Engineer: The target is a bacterial glutamyl-tRNA amidotransferase: MSVSEKITTDYKDALKAGDKNKVSVLRMIKSSIKYKEIEKRAPLTDEEVQAVLMSSVKRSKESIEQFSKAGREDLANREKEEMLVVQEYLPTQLGEDEVKKMVQDVIAEEGASGPKDTGRVMKSVMARLKGQADGKLASKIVKALLEA

The starting minibinder is: GSEEEKKLTEKLREKIKEKLFKIESDFYKKGDDKKEAKKIRKKLKKLKDLGLTDPKVKKVLEEDPALKFAIIDAYKEATEKVKELQ

Modelled complex:
């Protein structure tokens, strides 16, 4: 079952269950996927769907940070709950230490030694992550390790 | 003023969301029946057409693309279902 098929099935289940919040989040997800399909002029692969969802998670994390800084934990918590629905369709996320180890492995394998190698290392790291971590986190770690 | 207009727009947005929720729930429950599928398609067409002809509904949907898409997608699915049942 593709990620898109699971989203569609869960949407129908949420309608049946009367879960208006989940229906609303899934409408947002389905809309984001559709806009990308129109741009591509073809159905998205699972990897492409997951890239769309990772972008949504990134925006949610930024919103959560801003709401928390403003003392608006009510809005931050609401955003967290919506983000959890999106995360149901993503592979298990790697922690910072796990991403760091992966980046160290890529650097060693490619013989990377400095900031000039950042782009090449990032490309390999992103391919290896397969949606298991935020690109901003990975980029930060790559830059930190290549600048040491 | 502008604050009252924002409140009215949000009330209309919530009404549209609730109406679509009920129509889609009916589509899941009753949409395999040809007569019900046609009724559901008609309700969705009316809602979609309001997004084109009613300035207040048009504004709501321009500001909520996910809701706009959900209406269009639901109408497309109902249309396809009616064709399948012929």
């Amino acid at each position: 079952m593709s990620v898109s098929e699971k989203i569609t099935t869960d949407y129908k289940d949420a309608l049946k269950a009367g879960d208006k919040n989940k229906v609303s989040v899934l409408r947002m997800i389905k809309s984001s996927i559709k806009y990308k399909e129109i741009e591509k002029r073809a159905p998205l692969t699972d990897e492409e769907v997951q890239a769309v969802l990772m972008s949504s998670v990134k925006r949610s994390k930024e919103s959560i940070e801003q709401f928390s800084k403003a003392g608006r934990e009510d809005l931050a918590n609401r955003e967290k709950e919506e983000m959890l629905v999106v995360q149901e369709y993503l592979p298990t996320q790697l922690g910072e230490d796990e991403v760091k180890k992966m980046v160290q492995d890529v650097i060693a394998e490619e013989g990377a030694s400095g900031p000039k190698d950042t782009g090449r290392v990032m490309k390999s790291v992103m391919a290896r992550l397969k949606g298991q971590a935020d690109g901003k986190l990975a980029s930060k770690i790559v830059k930190a390790l290549l600048e040491a | 003023g502008s604050e009252e207009e924002k409140k009215l727009t949000e009330k209309l947005r919530e009404k549209i969301k609730e109406k679509l929720f009920k129509i889609e729930s009916d589509f899941y429950k009753k949409g395999d029946d040809k007569k019900e599928a046609k009724k559901i398609r008609k309700k969705l067409k009316k809602l979609k057409d309001l997004g084109l002809t009613d300035p207040k509904v048009k504004k709501v949907l321009e500001e909520d693309p996910a809701l706009k898409f959900a209406i269009i997608d639901a109408y497309k699915e109902a249309t396809e279902k009616v064709k399948e049942l012929q």

Analyst: Every structure and change in binding discussed here is a computational prediction, not an observation.

Engineer: Binder F21, on helix 1, rests against target L15, G18, K20 and V23. What does F21P do?

Analyst: The modelled interaction gets weaker. Proline keeps only V23, the pose shifts, and binder E18 and L20 lose their contacts with target K20 and R27. Proline covers less surface and probably disturbs the helix too.

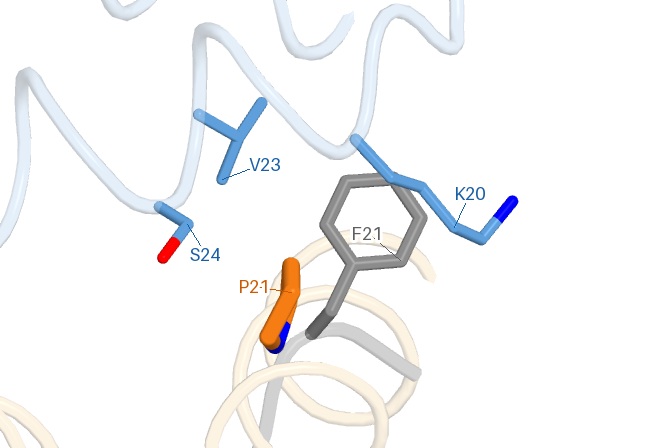
F21P near target K20, V23 and S24, with the old binder overlaid on the new pose; old side chains are gray, new ones orange and target residues blue. In every panel, a dashed line is a polar contact in that particular model; the discussion ignores those that don't recur across predictions.

Engineer: And F21W, against those same four residues?

Analyst: It also weakens the modelled interaction. Tryptophan reaches all four, so the contacts don't explain the loss. Its larger ring may fit less comfortably.

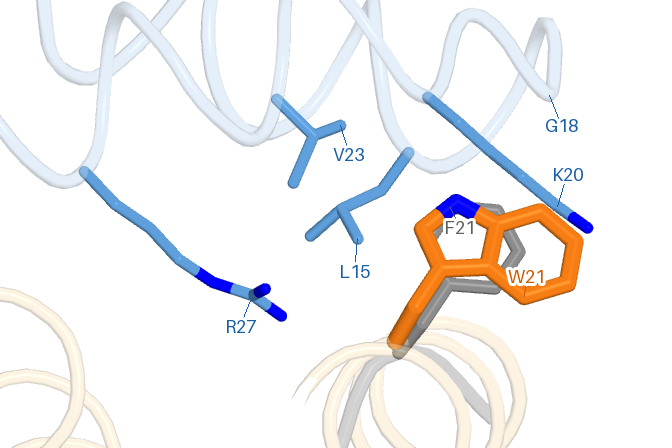
F21W with target L15, G18, K20, V23 and R27.

Engineer: What about F21E, putting an acid on that patch?

Analyst: The modelled interaction becomes far weaker, with no reliable pose. Although target K20 is nearby, a charge probably cannot replace a ring lying on leucine and valine. Phenylalanine stays.

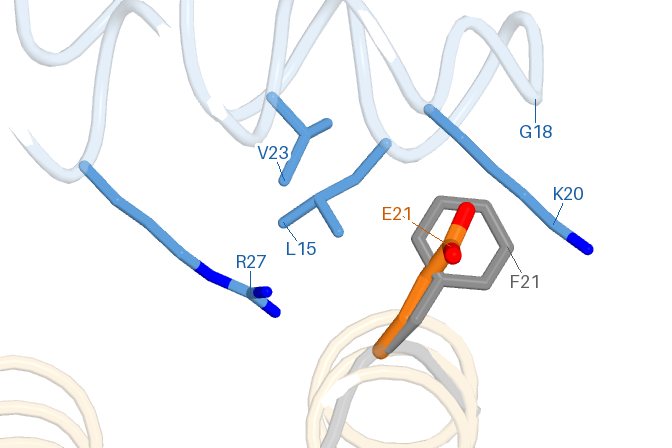
F21E overlaid on the earlier pose, with target L15, G18, K20, V23 and R27.

Engineer: Binder K17 only grazes target S24 and R27. How does K17R fare?

Analyst: The prediction is essentially unchanged. Arginine keeps the positive charge and skims the same two residues, so the swap isn't kept.

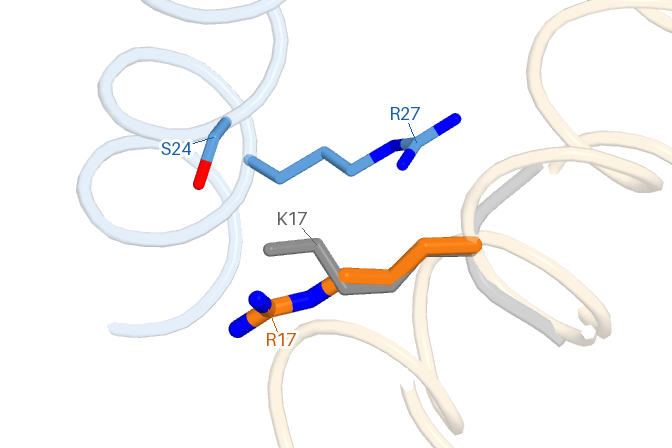
K17R beside target S24 and R27.

Engineer: On helix 4, binder A70 sits against target R27. What happens with A70R?

Analyst: The modelled interaction weakens sharply, and the binder has no dependable placement. A long, positive side chain likely crowds a spot that suits a methyl group, while repelling R27.

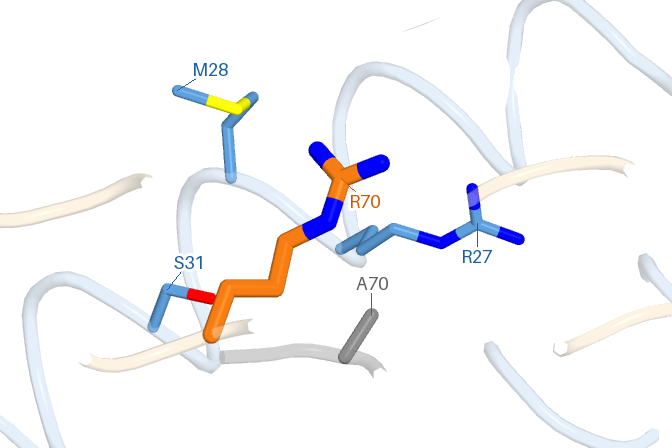
A70R with target R27, M28 and S31.

Engineer: Binder L67, also on helix 4, just brushes target R27. What about L67I?

Analyst: The modelled interaction gets stronger, making this mutant the current lead. Isoleucine has no lasting target contact, but binder S25 gains a hydrogen bond to the backbone of target L15. The effect may be indirect, with the differently branched side chain adjusting how the binder's helices sit.

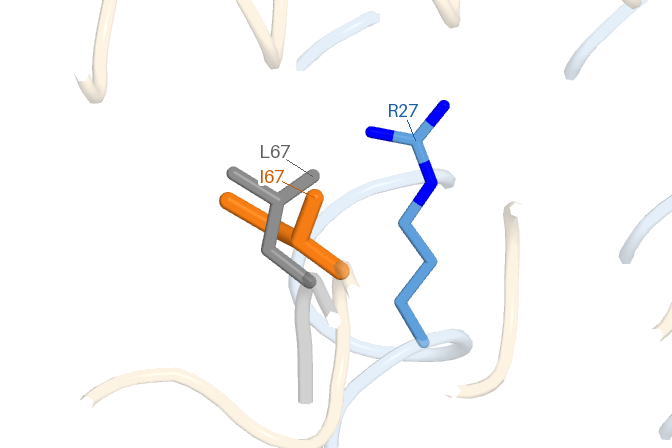
L67I near target R27.

Engineer: In the current lead, binder F69 lies against target S31, K34 and Y35. What does F69W give?

Analyst: About the same modelled interaction. Tryptophan keeps K34 and trades S31 and Y35 for I38. This stretch seems to accommodate either ring, and F69 remains.

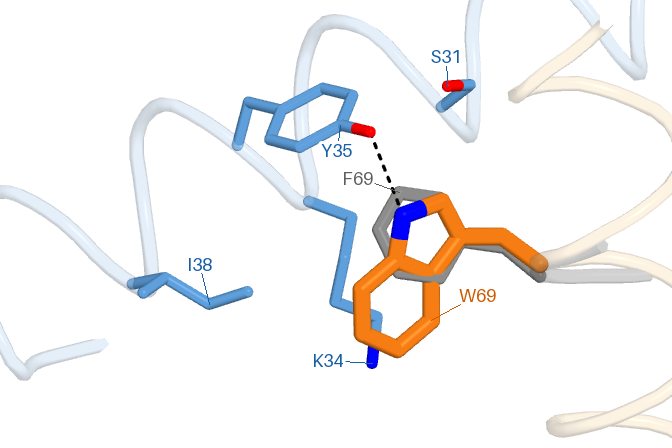
F69W with target S31, K34, Y35 and I38.

Engineer: Back on helix 1, binder L20 leans on target R27. How about L20W?

Analyst: That mutant's modelled interaction is much weaker, and its pose is uncertain. There may be too little room for a bulky ring beside R27.

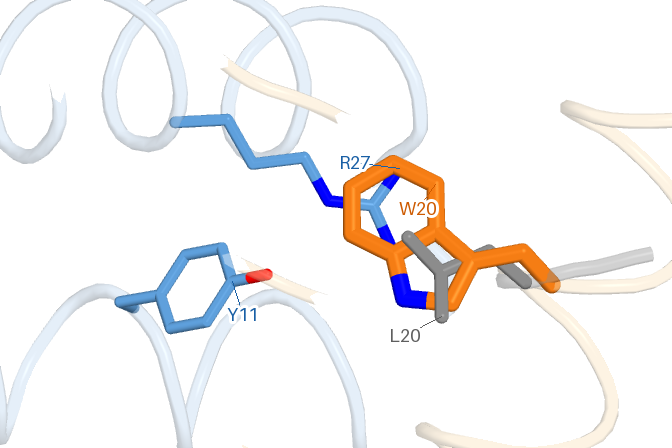
L20W near target Y11 and R27.

Engineer: Binder E24 hydrogen-bonds to target Y11, presses against Y11 and L15, and forms a salt bridge with R27. What follows from E24F?

Analyst: A large drop in the modelled interaction, leaving no trustworthy pose. Phenylalanine can provide neither the hydrogen bond nor the salt bridge, which suggests those polar links matter more here than extra hydrophobic surface.

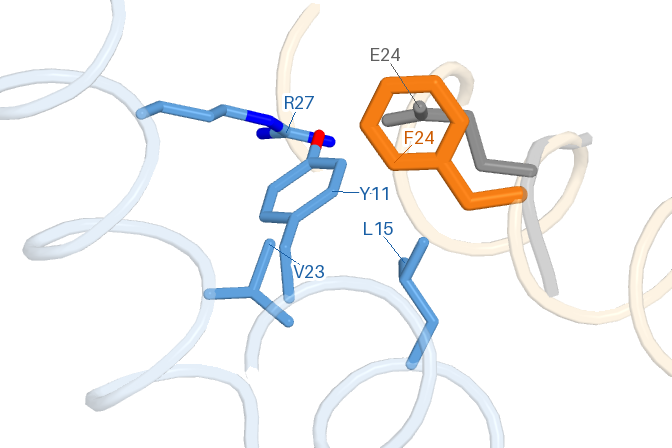
E24F overlaid on the earlier pose, with target Y11, L15, V23 and R27.

Engineer: And E24D, a shorter acid facing the same Y11, L15 and R27?

Analyst: This strengthens the modelled interaction, so the current lead now carries L67I/E24D. Aspartate retains the Y11 hydrogen bond and R27 salt bridge but gives up the packing, and the pose shifts. Binder E14 and K17 gain salt bridges with target R78 and E82, and binder F69 reaches target S32. Meanwhile, binder L20 eases off R27, and F21 leaves target L15 and G18. The shorter link probably reseats the binder where more charges can pair.

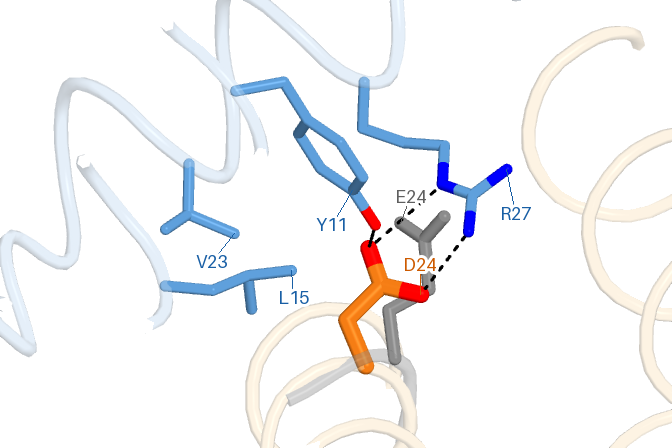
E24D with target Y11, L15, V23 and R27, the old binder overlaid on the new pose.

Engineer: Binder R41, on helix 2, makes no consistent contact with the target. What does R41W do?

Analyst: The modelled interaction holds level, and the swap isn't adopted. Tryptophan stays clear of the target too. Binder E77 loses its salt bridge to target K34, apparently at little cost.

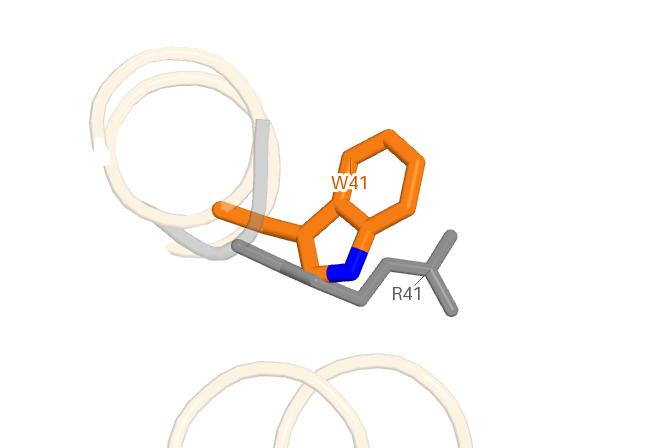
R41W, with no target residue close enough to draw.

Engineer: Binder I23, on helix 1, also lacks a steady target contact. What about I23L?

Analyst: The modelled interaction gets far weaker. Leucine makes no steady contact either, but binder Y28, A66 and F69 come off target K16, M28 and S32, respectively. Binder D24 gains packing against Y11, while like charges draw close: binder K7 to target R72, and binder E14 to target E82. Isoleucine's shape may support the internal packing that positions the binding helices.

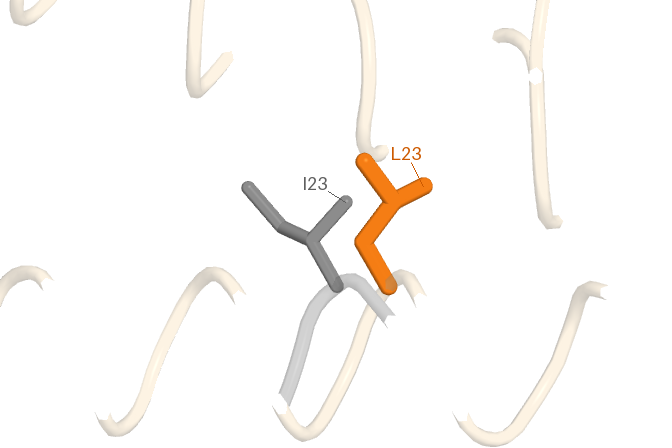
I23L, with no target residue near enough to show.

Engineer: Binder K48, on helix 2, has no regular target partner. How does K48H come out?

Analyst: There is no real change in the prediction, so lysine stays. Histidine doesn't engage the target. Binder E14 again approaches target E82, so that pairing alone is unlikely to explain the loss with I23L.

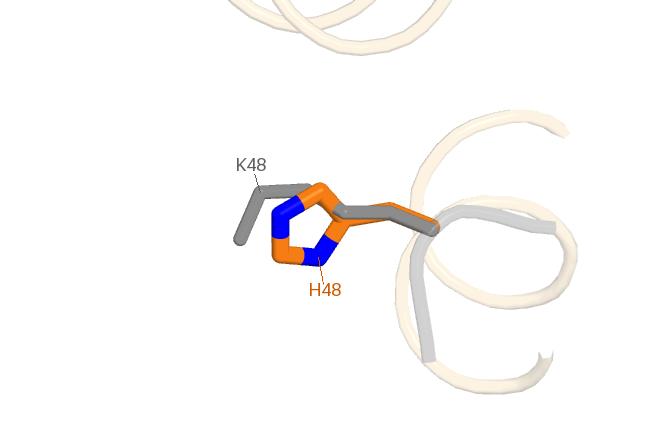
K48H, with no target residue within drawing range.

Engineer: Binder A74, on helix 4, makes glancing contact with target R27. What about A74F?

Analyst: The result is a weaker modelled interaction. The ring settles against R27, and binder D24 adds packing with target Y11 and V23. However, binder D73 loses its salt bridge to target K30, and E77 its bridge to K34. The bulk probably displaces these acids, outweighing the added contact.

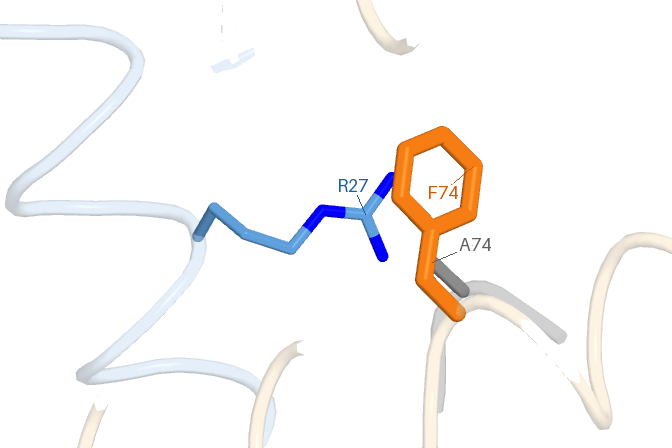
A74F beside target R27.

Engineer: Binder E77 forms salt bridges with target R27, K30 and K34. What happens with E77N?

Analyst: The modelled interaction falls steeply. Asparagine, shorter and neutral, only grazes K34. Binder D73 also loses K30, while F69 and A70 lose target S32 and M28. Glutamate's charge and reach seem to hold helix 4 against this basic cluster.

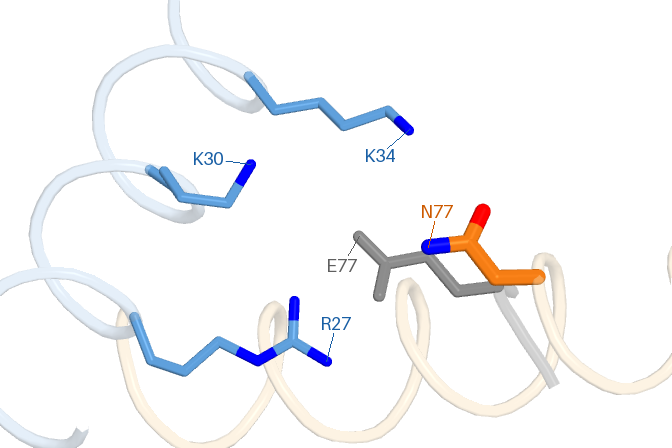
E77N with target R27, K30 and K34.

Engineer: Binder E10, on helix 1, lightly touches target F67 and L75. And E10D?

Analyst: The modelled interaction is much as before. Aspartate rests on F67 and forms a salt bridge with target R72, but such peripheral contacts may be too exposed to add much. The current lead keeps E10.

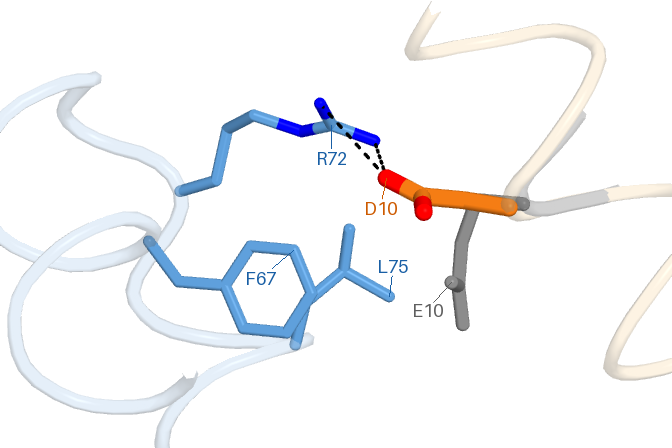
E10D near target F67, R72 and L75.

Engineer: Binder L20 now only skims target R27. What does L20Y do?

Analyst: It greatly weakens the modelled interaction, and no convincing pose emerges. Together with the tryptophan mutant, this suggests that large rings don't fit here, whether they crowd the target or the binder's own core.

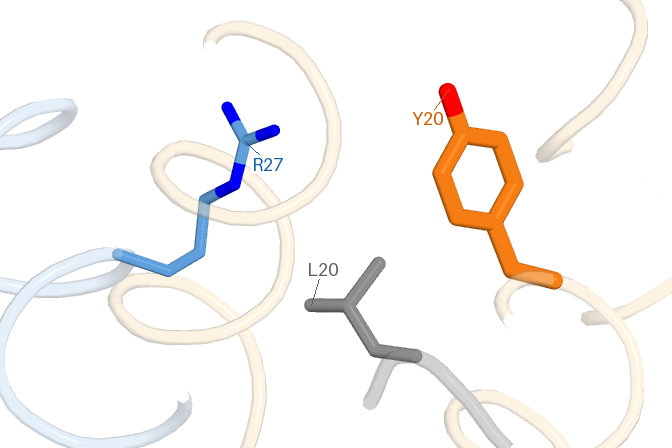
L20Y overlaid on the earlier pose, with target R27.

Engineer: Binder D73 makes salt bridges with target R27, K30 and K34, and both hydrogen-bonds to and lies against S31. What about D73E?

Analyst: The modelled interaction is far weaker. Glutamate merely rests against K34, with the salt bridges and hydrogen bond gone. Binder P65, I67 and F69 pick up target Y35, M28 and I38, respectively, but A66 and A70 leave M28, and F69 leaves S32. The charge is unchanged, so the extra methylene probably carries it out of position.

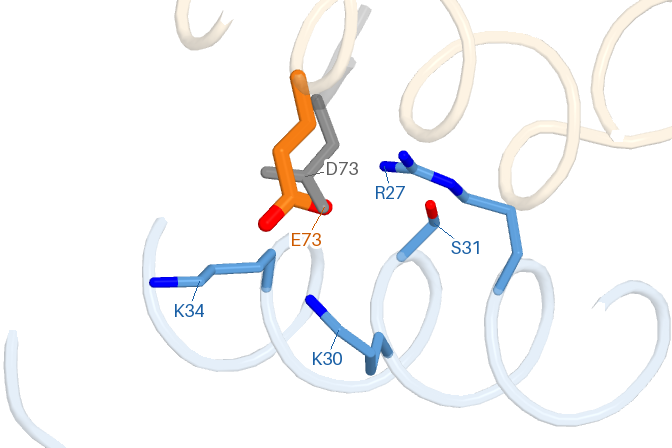
D73E with target R27, K30, S31 and K34.

Engineer: Binder E18, on helix 1, has a salt bridge to target K20. How does E18D compare?

Analyst: It leaves the modelled interaction about where it was and isn't carried forward. Aspartate makes the same bridge, perhaps because the flexible lysine can meet either length.

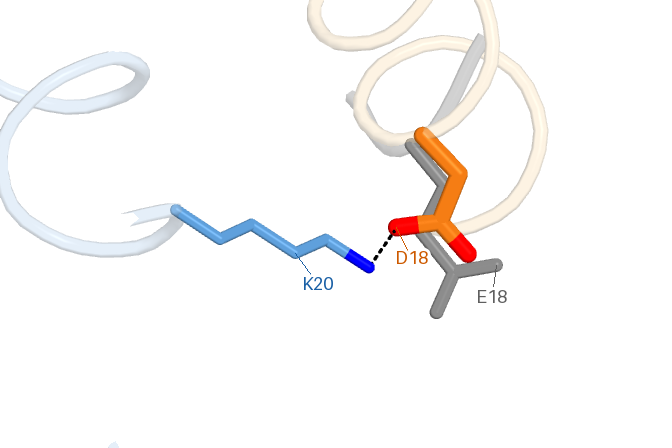
E18D beside target K20.

Engineer: Which design comes out best overall?

Analyst: The L67I/E24D mutant, with a confidently predicted interface and a stronger modelled interaction than the start: GSEEEKKLTEKLREKIKEKLFKIDSDFYKKGDDKKEAKKIRKKLKKLKDLGLTDPKVKKVLEEDPAIKFAIIDAYKEATEKVKELQ

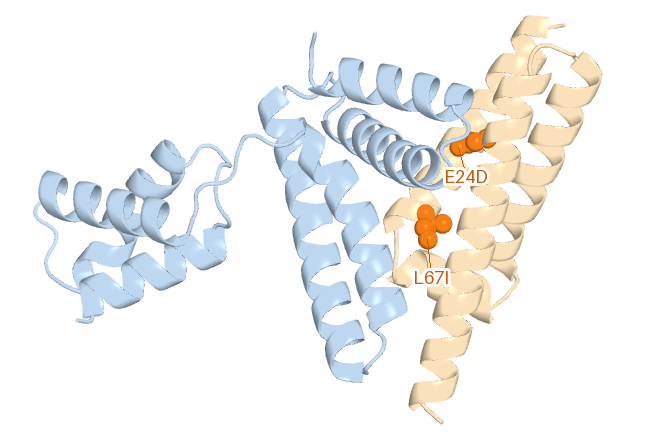
The final complex, with the target pale blue, the binder pale orange and the changed side chains as orange spheres.

Engineer: What does this target want from a binder?

Analyst: The predictions favor precisely placed acids on helices 1 and 4, facing a basic surface centred on target R27. Binder D24 links Y11 and R27, while D73 and E77 meet R27, K30 and K34. Length matters: aspartate is preferred over glutamate at 24 and 73, although either serves at 10 and 18. Binder E14 and K17 add charge pairs with target R78 and E82.

Around these, the predictions favor phenylalanine at binder position 21, against target K20 and V23, and phenylalanine or tryptophan at 69. Binder Y28 covers target L15 and K16, and A66 sits on M28, though neither was varied. Alanine suits binder positions 70 and 74, leucine suits 20, and isoleucine suits 23 and 67, probably by shaping the fold.

They disfavor large rings at binder positions 20 and 74, arginine at 70, proline, glutamate or tryptophan at 21, and losing the acid at 24 or 77. Even swaps that look conservative, such as I23L and D73E, can cost much of the predicted binding.